The target is large ribosomal subunit protein eL33, a component of the ribosome, or possibly one domain of that protein.

Target sequence: MAKGVVIQFRRGRKTYTPRHFLIEIGGLKSREEAKKWVGKIVRWKSSGKKEKVISGKISAPHGKKGVVRAIFERGLPGQAIGTEVEIDGT

The binder is a nanobody of 124 residues, whose binding loops are called CDR1, CDR2 and CDR3.

Starting sequence: QVQLVESGGGLVQAGDSLRVSCAGSGFTFDNYYMGWFRQAPGKEREFVASILISGYAFYADSVRGRFTISRDNAESMMYLQMNSLKPEDTAVYYCAASSSIGLRRGDESYADYWGQGTQVTVSS

The site on the target spans strand residues Lys3 to Ile7, Glu24, Ile25, Val67 and Gly82 to Glu84, along with loop residues Gly26 to Lys29, Lys65 and Ile81. Numbering is sequential along each chain, not by an antibody scheme. Every structure and every rise or fall in binding is computed, with no measurement to confirm it.

All mutations are in the binder. Each design is made from, and compared with, the baseline: the best design so far, initially the starting sequence.

## Design 1

What does Asp30Trp + Asn31Asp + Ile53Pro do? Computed binding goes down sharply, and no reliable pose emerges. In the baseline's CDR1, Asp30 forms a salt bridge with target Lys65, while Asn31 hydrogen-bonds to that lysine and rests against target Lys29. Tryptophan removes the charge at 30, and proline may distort CDR2 where the backbone of Ile53 bonds to target Glu24.

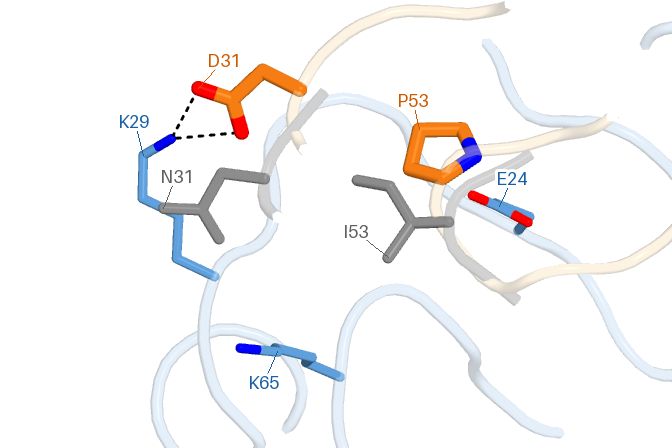
Asn31Asp and Ile53Pro near Glu24, Lys29 and Lys65, with old side chains gray, new ones orange and target residues blue. Each close-up shows one of several predicted models, with close polar atoms joined by dashes; the description keeps to bonds found in a majority of the models.

## Design 2

How does Asp30Tyr + Ser54Gln fare? It ranks far worse, with no dependable model of the complex. Tyrosine cannot make the salt bridge to target Lys65. In CDR2, Ser54 hydrogen-bonds to target Glu24 through both backbone and side chain, an arrangement that the longer glutamine may not fit.

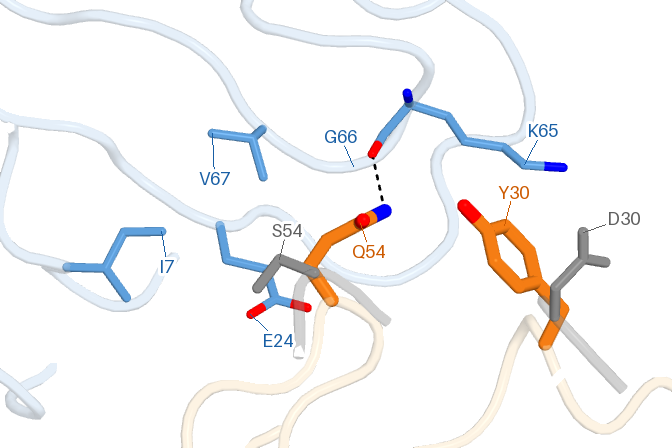
Ser54Gln and Asp30Tyr near target Glu24, Lys65 and Val67.

## Design 3

What follows from Leu52Thr + Arg104His? The predicted effect is negative. Leu52 in CDR2 lies against target Val5 and Glu24; threonine stays against Glu24 and adds a hydrogen bond to it, but leaves Val5. Arg104 in CDR3 covers target Val5 and pairs with Glu84, whereas histidine only grazes Gly82.

The binder shifts, bringing its Ile101 against target Glu84. CDR1 loses its bonds to Lys65, as well as the hydrogen bond from binder Tyr33 to the backbone of target Gly27. Uncovering Val5 and loosening CDR1 probably outweigh the gains.

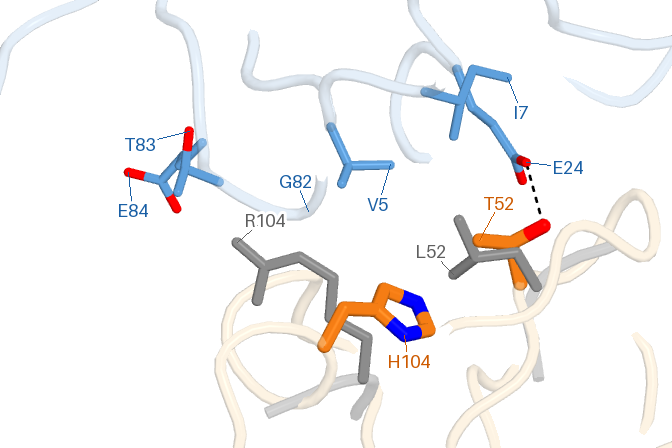
Leu52Thr and Arg104His near target Val5, Glu24, Gly82 and Glu84.

## Design 4

And Tyr56Glu + Arg104Lys? This pair is predicted to be highly damaging, and the binder's placement becomes uncertain. The ring of Tyr56 in CDR2 sits on target Ile7, Ile81 and Gly82, a largely nonpolar patch that should suit glutamate poorly. Lysine keeps the charge at 104 but lacks arginine's flat end, which may help with packing.

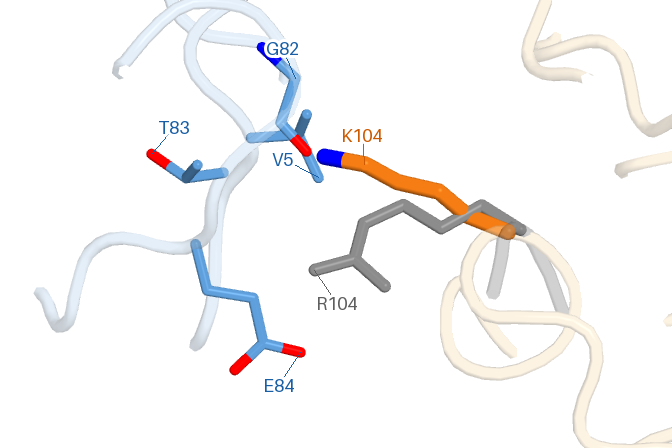
Arg104Lys laid onto the baseline's pose, near target Val5, Gly82 and Glu84.

## Design 5

Where does Leu52Ile + Tyr56His + Ile101Gln rank? Far below the baseline, without a trustworthy pose. Ile101 in CDR3 lies against target Val5 and Gly26, and glutamine puts a polar amide in that role. Histidine offers a smaller, more polar ring at 56, and isoleucine moves the branch point at 52. Any of these could disturb the nonpolar packing.

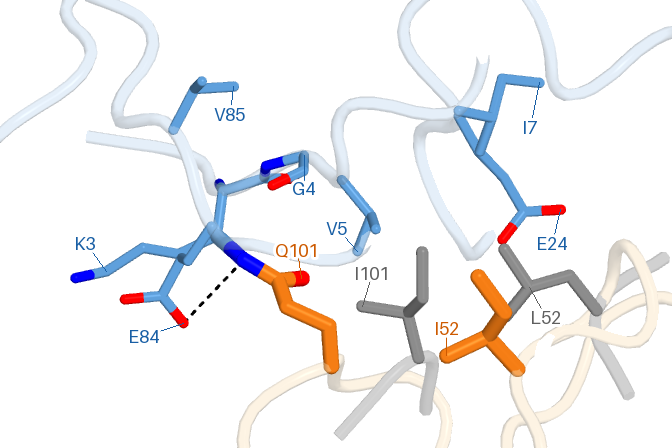
Ile101Gln and Leu52Ile near target Lys3, Val5, Ile7 and Glu24.

## Design 6

What is the effect of Tyr56Gln + Phe58Leu + Arg105Asn? It is predicted to destabilize the complex severely, leaving no clear binding mode. CDR2 gives up the ring at 56 and that of Phe58, which rests on target Val5 and Gly82. Arg105 in CDR3 has no lasting target contact in this baseline, so the lost aromatic packing is the more evident suspect.

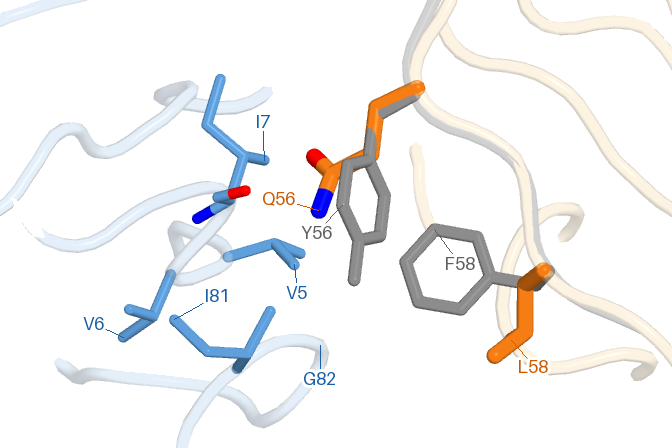
Tyr56Gln and Phe58Leu laid onto the baseline's pose, near target Val5, Ile7, Ile81 and Gly82.

## Design 7

How does Asp30Ser + Leu52Arg + Tyr56Glu compare? Computed binding drops steeply, and the pose is unresolved. Serine has no charge to offer target Lys65. Arginine at 52 could in principle pair with target Glu24, but it and Glu56 bring charges to where the baseline covers Val5, Ile7 and Ile81, which is probably costly.

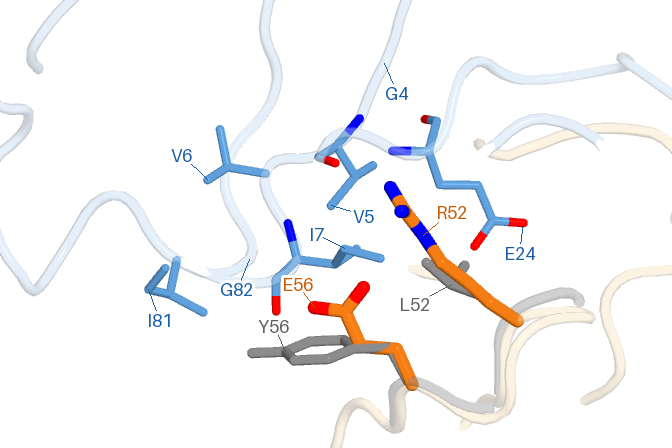
Leu52Arg and Tyr56Glu laid onto the baseline's pose, near target Val5, Ile7, Glu24 and Ile81.

## Design 8

What comes of Asn31Asp + Ile53Glu + Arg105Tyr? The predicted effect is strongly negative, with no convincing pose. Glutamate at 53 may be repelled by target Glu24, to which the backbone bonds there. Aspartate at 31 should be compatible with the nearby target lysines, and Arg105 has no regular contact to lose, but their effects cannot be separated.

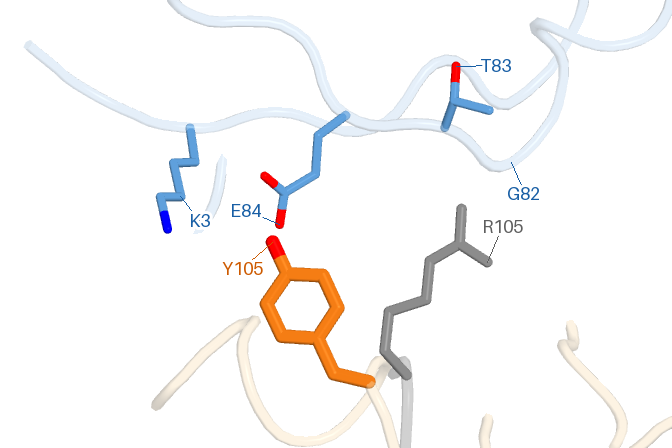
Arg105Tyr laid onto the baseline's pose, near target Lys3, Thr83 and Glu84.

## Design 9

What happens with Leu52Thr + Ile53Thr + Ile101Leu? The design ranks much worse and finds no secure placement. The threonines reduce CDR2's nonpolar bulk beside target Val5 and Glu24, and in Design 3 Thr52 did not reach Val5. Leucine at 101 stays hydrophobic but may present a less suitable shape to target Val5 and Gly26.

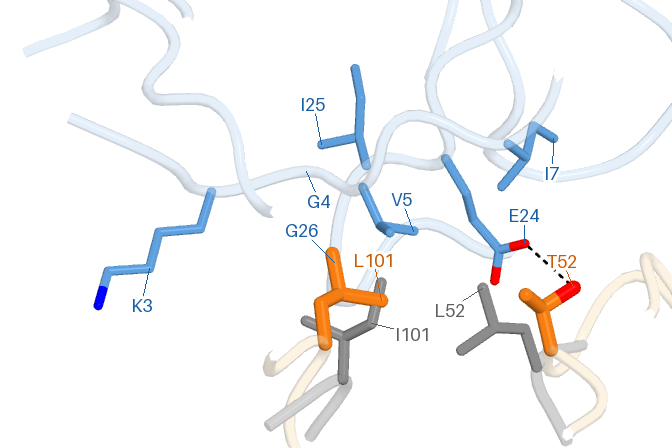
Ile101Leu and Leu52Thr near target Val5, Glu24 and Gly26.

## Design 10

How does Asp30Glu + Ile53Leu + Ser109Lys fare? It is predicted to be advantageous and becomes the baseline. Glu30 keeps the salt bridge to target Lys65 with a longer side chain, and Leu53 keeps the backbone bond to Glu24. Position 109 in CDR3 has no persistent target contact before or after.

Elsewhere, binder Arg104 gains a hydrogen bond to the backbone of target Gly82, and Arg105 now pairs with Glu84. A subtle resettling may explain the gain, which cannot be assigned to one mutation.

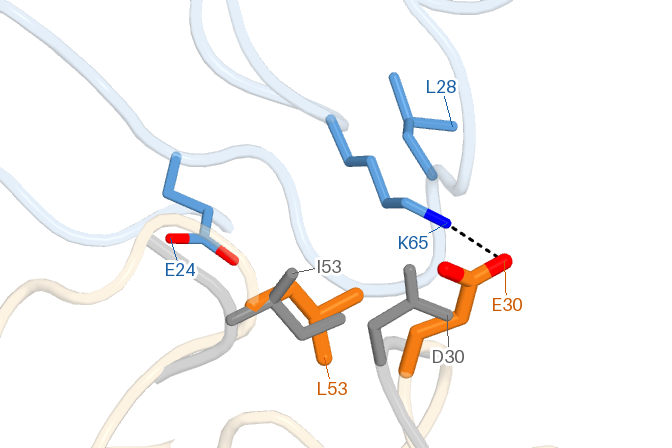
Ile53Leu and Asp30Glu near target Glu24, Leu28 and Lys65.

## Design 11

What does Ser54Met + Arg105Ile do to this baseline? It is predicted to be very damaging, and no reliable pose remains. Methionine lacks the hydroxyl that bonds to target Glu24 and needs more room. Isoleucine cannot replace the salt bridge from Arg105 to target Glu84, so both acids stand to lose a partner.

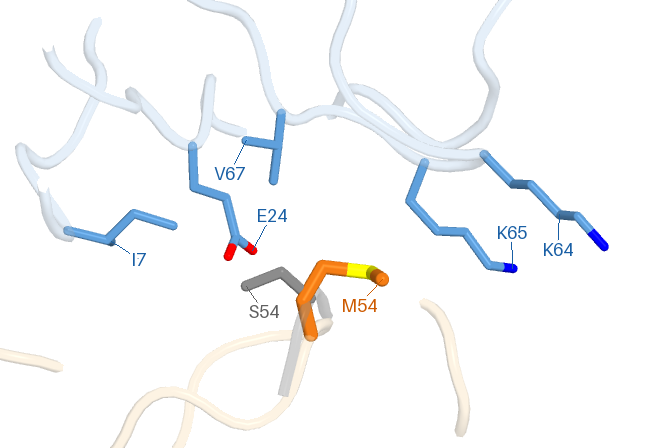
Ser54Met near target Ile7, Glu24, Lys65 and Val67.

## Design 12

And Ser54Ala + Tyr56Arg + Arg105Leu? Computed binding goes far down, with the complex poorly defined. Alanine is small enough for position 54 but has no hydroxyl for target Glu24. Arginine replaces the ring on target Ile7 and Ile81 with a charged chain, and leucine removes the charge paired with Glu84. Each is a plausible cost.

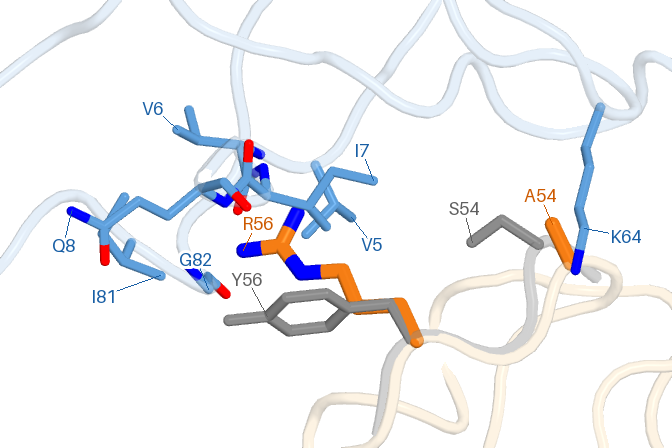
Ser54Ala and Tyr56Arg laid onto the baseline's pose, near target Ile7, Ile81 and Gly82.

## Design 13

Where does Glu30Tyr + Ser54Lys + Arg105Tyr rank? Much lower, and the binder cannot be placed with confidence. The tyrosines remove the charges that pair with target Lys65 and Glu84. Lysine at 54 complements target Glu24 in charge, but is probably too long to mimic serine's close hydrogen bond.

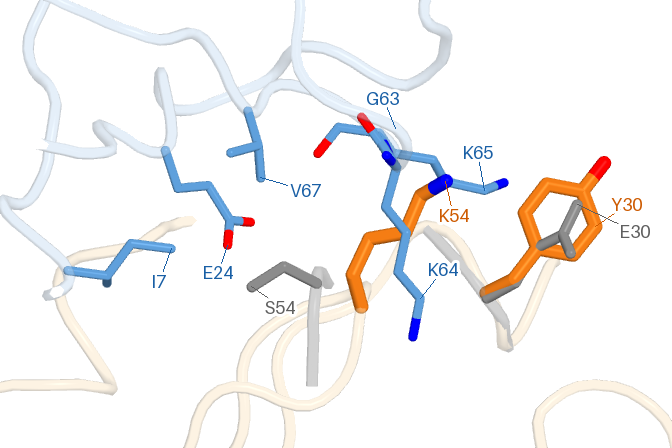
Ser54Lys and Glu30Tyr laid onto the baseline's pose, near target Glu24, Lys64 and Lys65.

## Design 14

What is the effect of Tyr56Phe + Phe58Thr? It is predicted to stabilize the complex, and both mutations are carried forward. Tyr56 in the baseline touches target Ile7 and Ile81, while Phe56 covers these and Gly82 too. Thr58 gives up the packing of Phe58 on target Val5 and Gly82, with no stable contact in its place. The ring at 56 thus seems to matter more than its hydroxyl or the ring at 58, though neither mutation is tried alone.

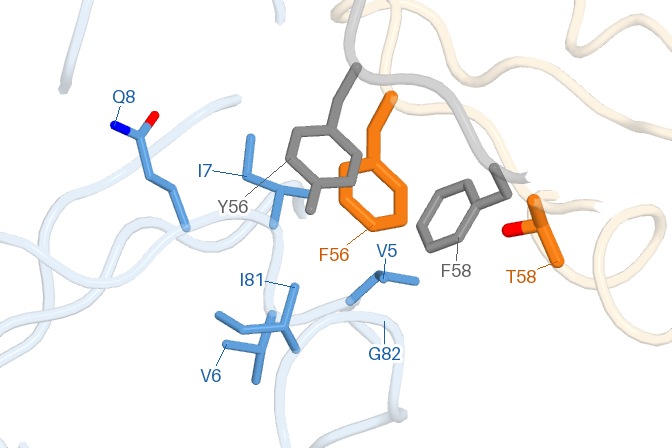
Tyr56Phe and Phe58Thr near target Val5, Ile7, Ile81 and Gly82.

## Design 15

How does Phe56Ser + Ile101Val compare? It ranks far worse, with no credible pose. Both side chains shrink. Serine is unlikely to cover target Ile7, Ile81 and Gly82, and valine has one carbon fewer to lay against Val5 and Gly26. Losing the ring is the larger chemical change and the likelier cause.

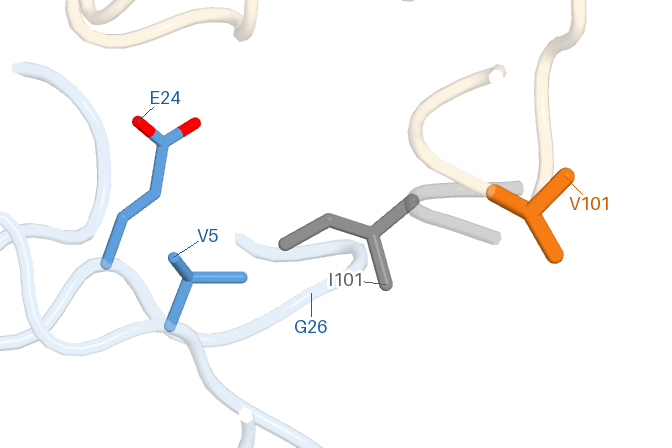
Ile101Val laid onto the baseline's pose, near target Val5, Glu24 and Gly26.

## Design 16

What follows from Glu30Asp + Asn31Glu + Leu52Asn? The predicted effect is heavily negative, and the binding mode is unclear. Aspartate at 30 reached target Lys65 in the starting design, and Asn31, which now only rests on target Lys29, becomes an acid beside that lysine. Suspicion therefore falls mainly on Asn52, which replaces leucine's packing on target Val5 and Glu24 with a polar amide.

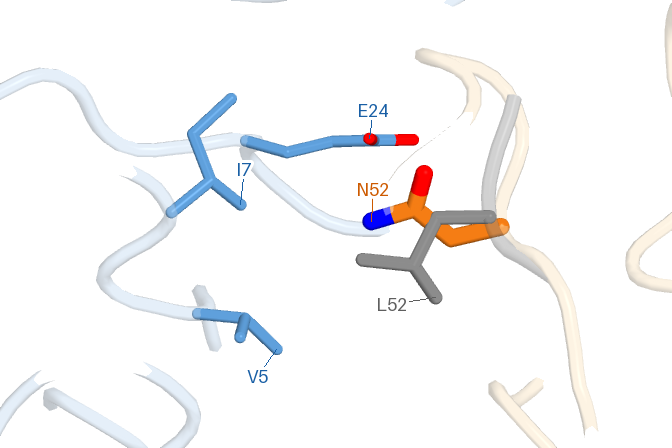
Leu52Asn laid onto the baseline's pose, near target Val5, Ile7 and Glu24.

## Design 17

What comes of Asn31Asp + Leu103Phe + Arg104Tyr? Computed binding goes up, and all three mutations are kept. Asp31 stays against target Lys29 and adds a salt bridge to Lys65, which suggests that the accompanying mutations were the trouble in Designs 1 and 8.

Tyr104 gives up arginine's salt bridge to target Glu84 but keeps the hydrogen bond to the Gly82 backbone, and it lies across Val5, Gly82 and Glu84. Broad packing and that bond may matter more here than charge. Position 103 in CDR3 has no sustained target contact either way, while binder Ile101 now also reaches target Lys3. The share of each mutation is unknown.

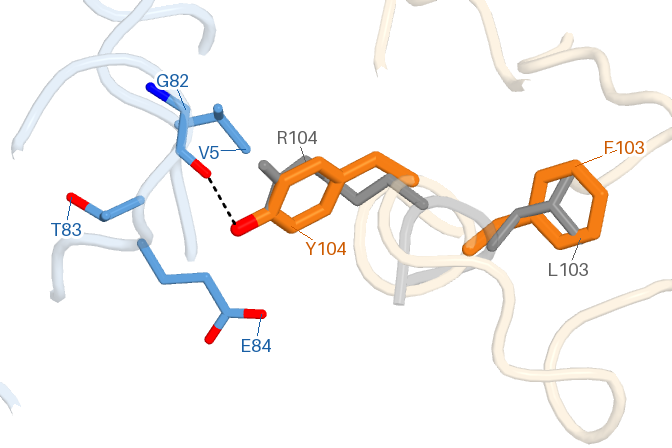
Arg104Tyr and Leu103Phe near target Val5, Gly82, Thr83 and Glu84.

## What the target wants

Design 17 is the best overall, ranking far above the start with a confidently modelled interface. It carries Asp30Glu + Asn31Asp + Ile53Leu + Tyr56Phe + Phe58Thr + Leu103Phe + Arg104Tyr + Ser109Lys.

Final sequence: QVQLVESGGGLVQAGDSLRVSCAGSGFTFEDYYMGWFRQAPGKEREFVASILLSGFATYADSVRGRFTISRDNAESMMYLQMNSLKPEDTAVYYCAASSSIGFYRGDEKYADYWGQGTQVTVSS

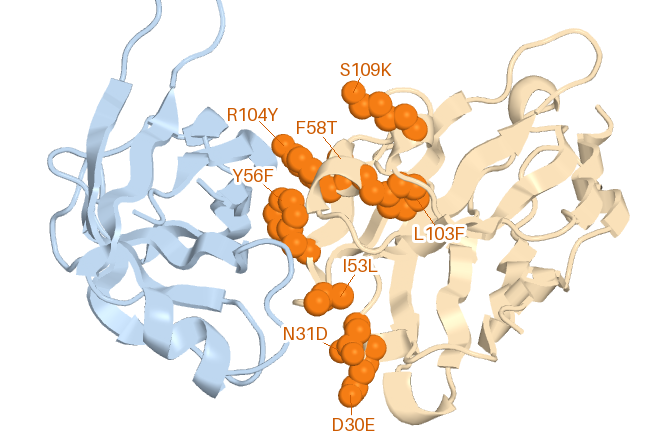
The final complex, with the target pale blue, the binder pale orange and side chains that differ from the start as orange spheres.

The predictions favor nonpolar cover over the target's strands: Leu52 and Ile101 on target Val5, a hydrophobic ring at 56 on Ile7, Ile81 and Gly82, and a long, flat side chain at 104, such as tyrosine, that also bonds to the Gly82 backbone. Around that core they favor acids at 30 and 31 facing target Lys65, Tyr33 bonding to the Gly27 backbone, and Leu53 and the small hydroxyl-bearing Ser54 holding Glu24. Binder positions 58, 103 and 109 need no direct contact.

Because mutations always came in groups, the cautions are inferences. The predictions disfavor polar or charged replacements at 52, 53 and 56, proline at 53, loss of the acid at 30, and histidine or lysine at 104. Every design that replaces Ser54, Ile101 or Arg105 also ranks worse, although Arg105 is not among the final contacts.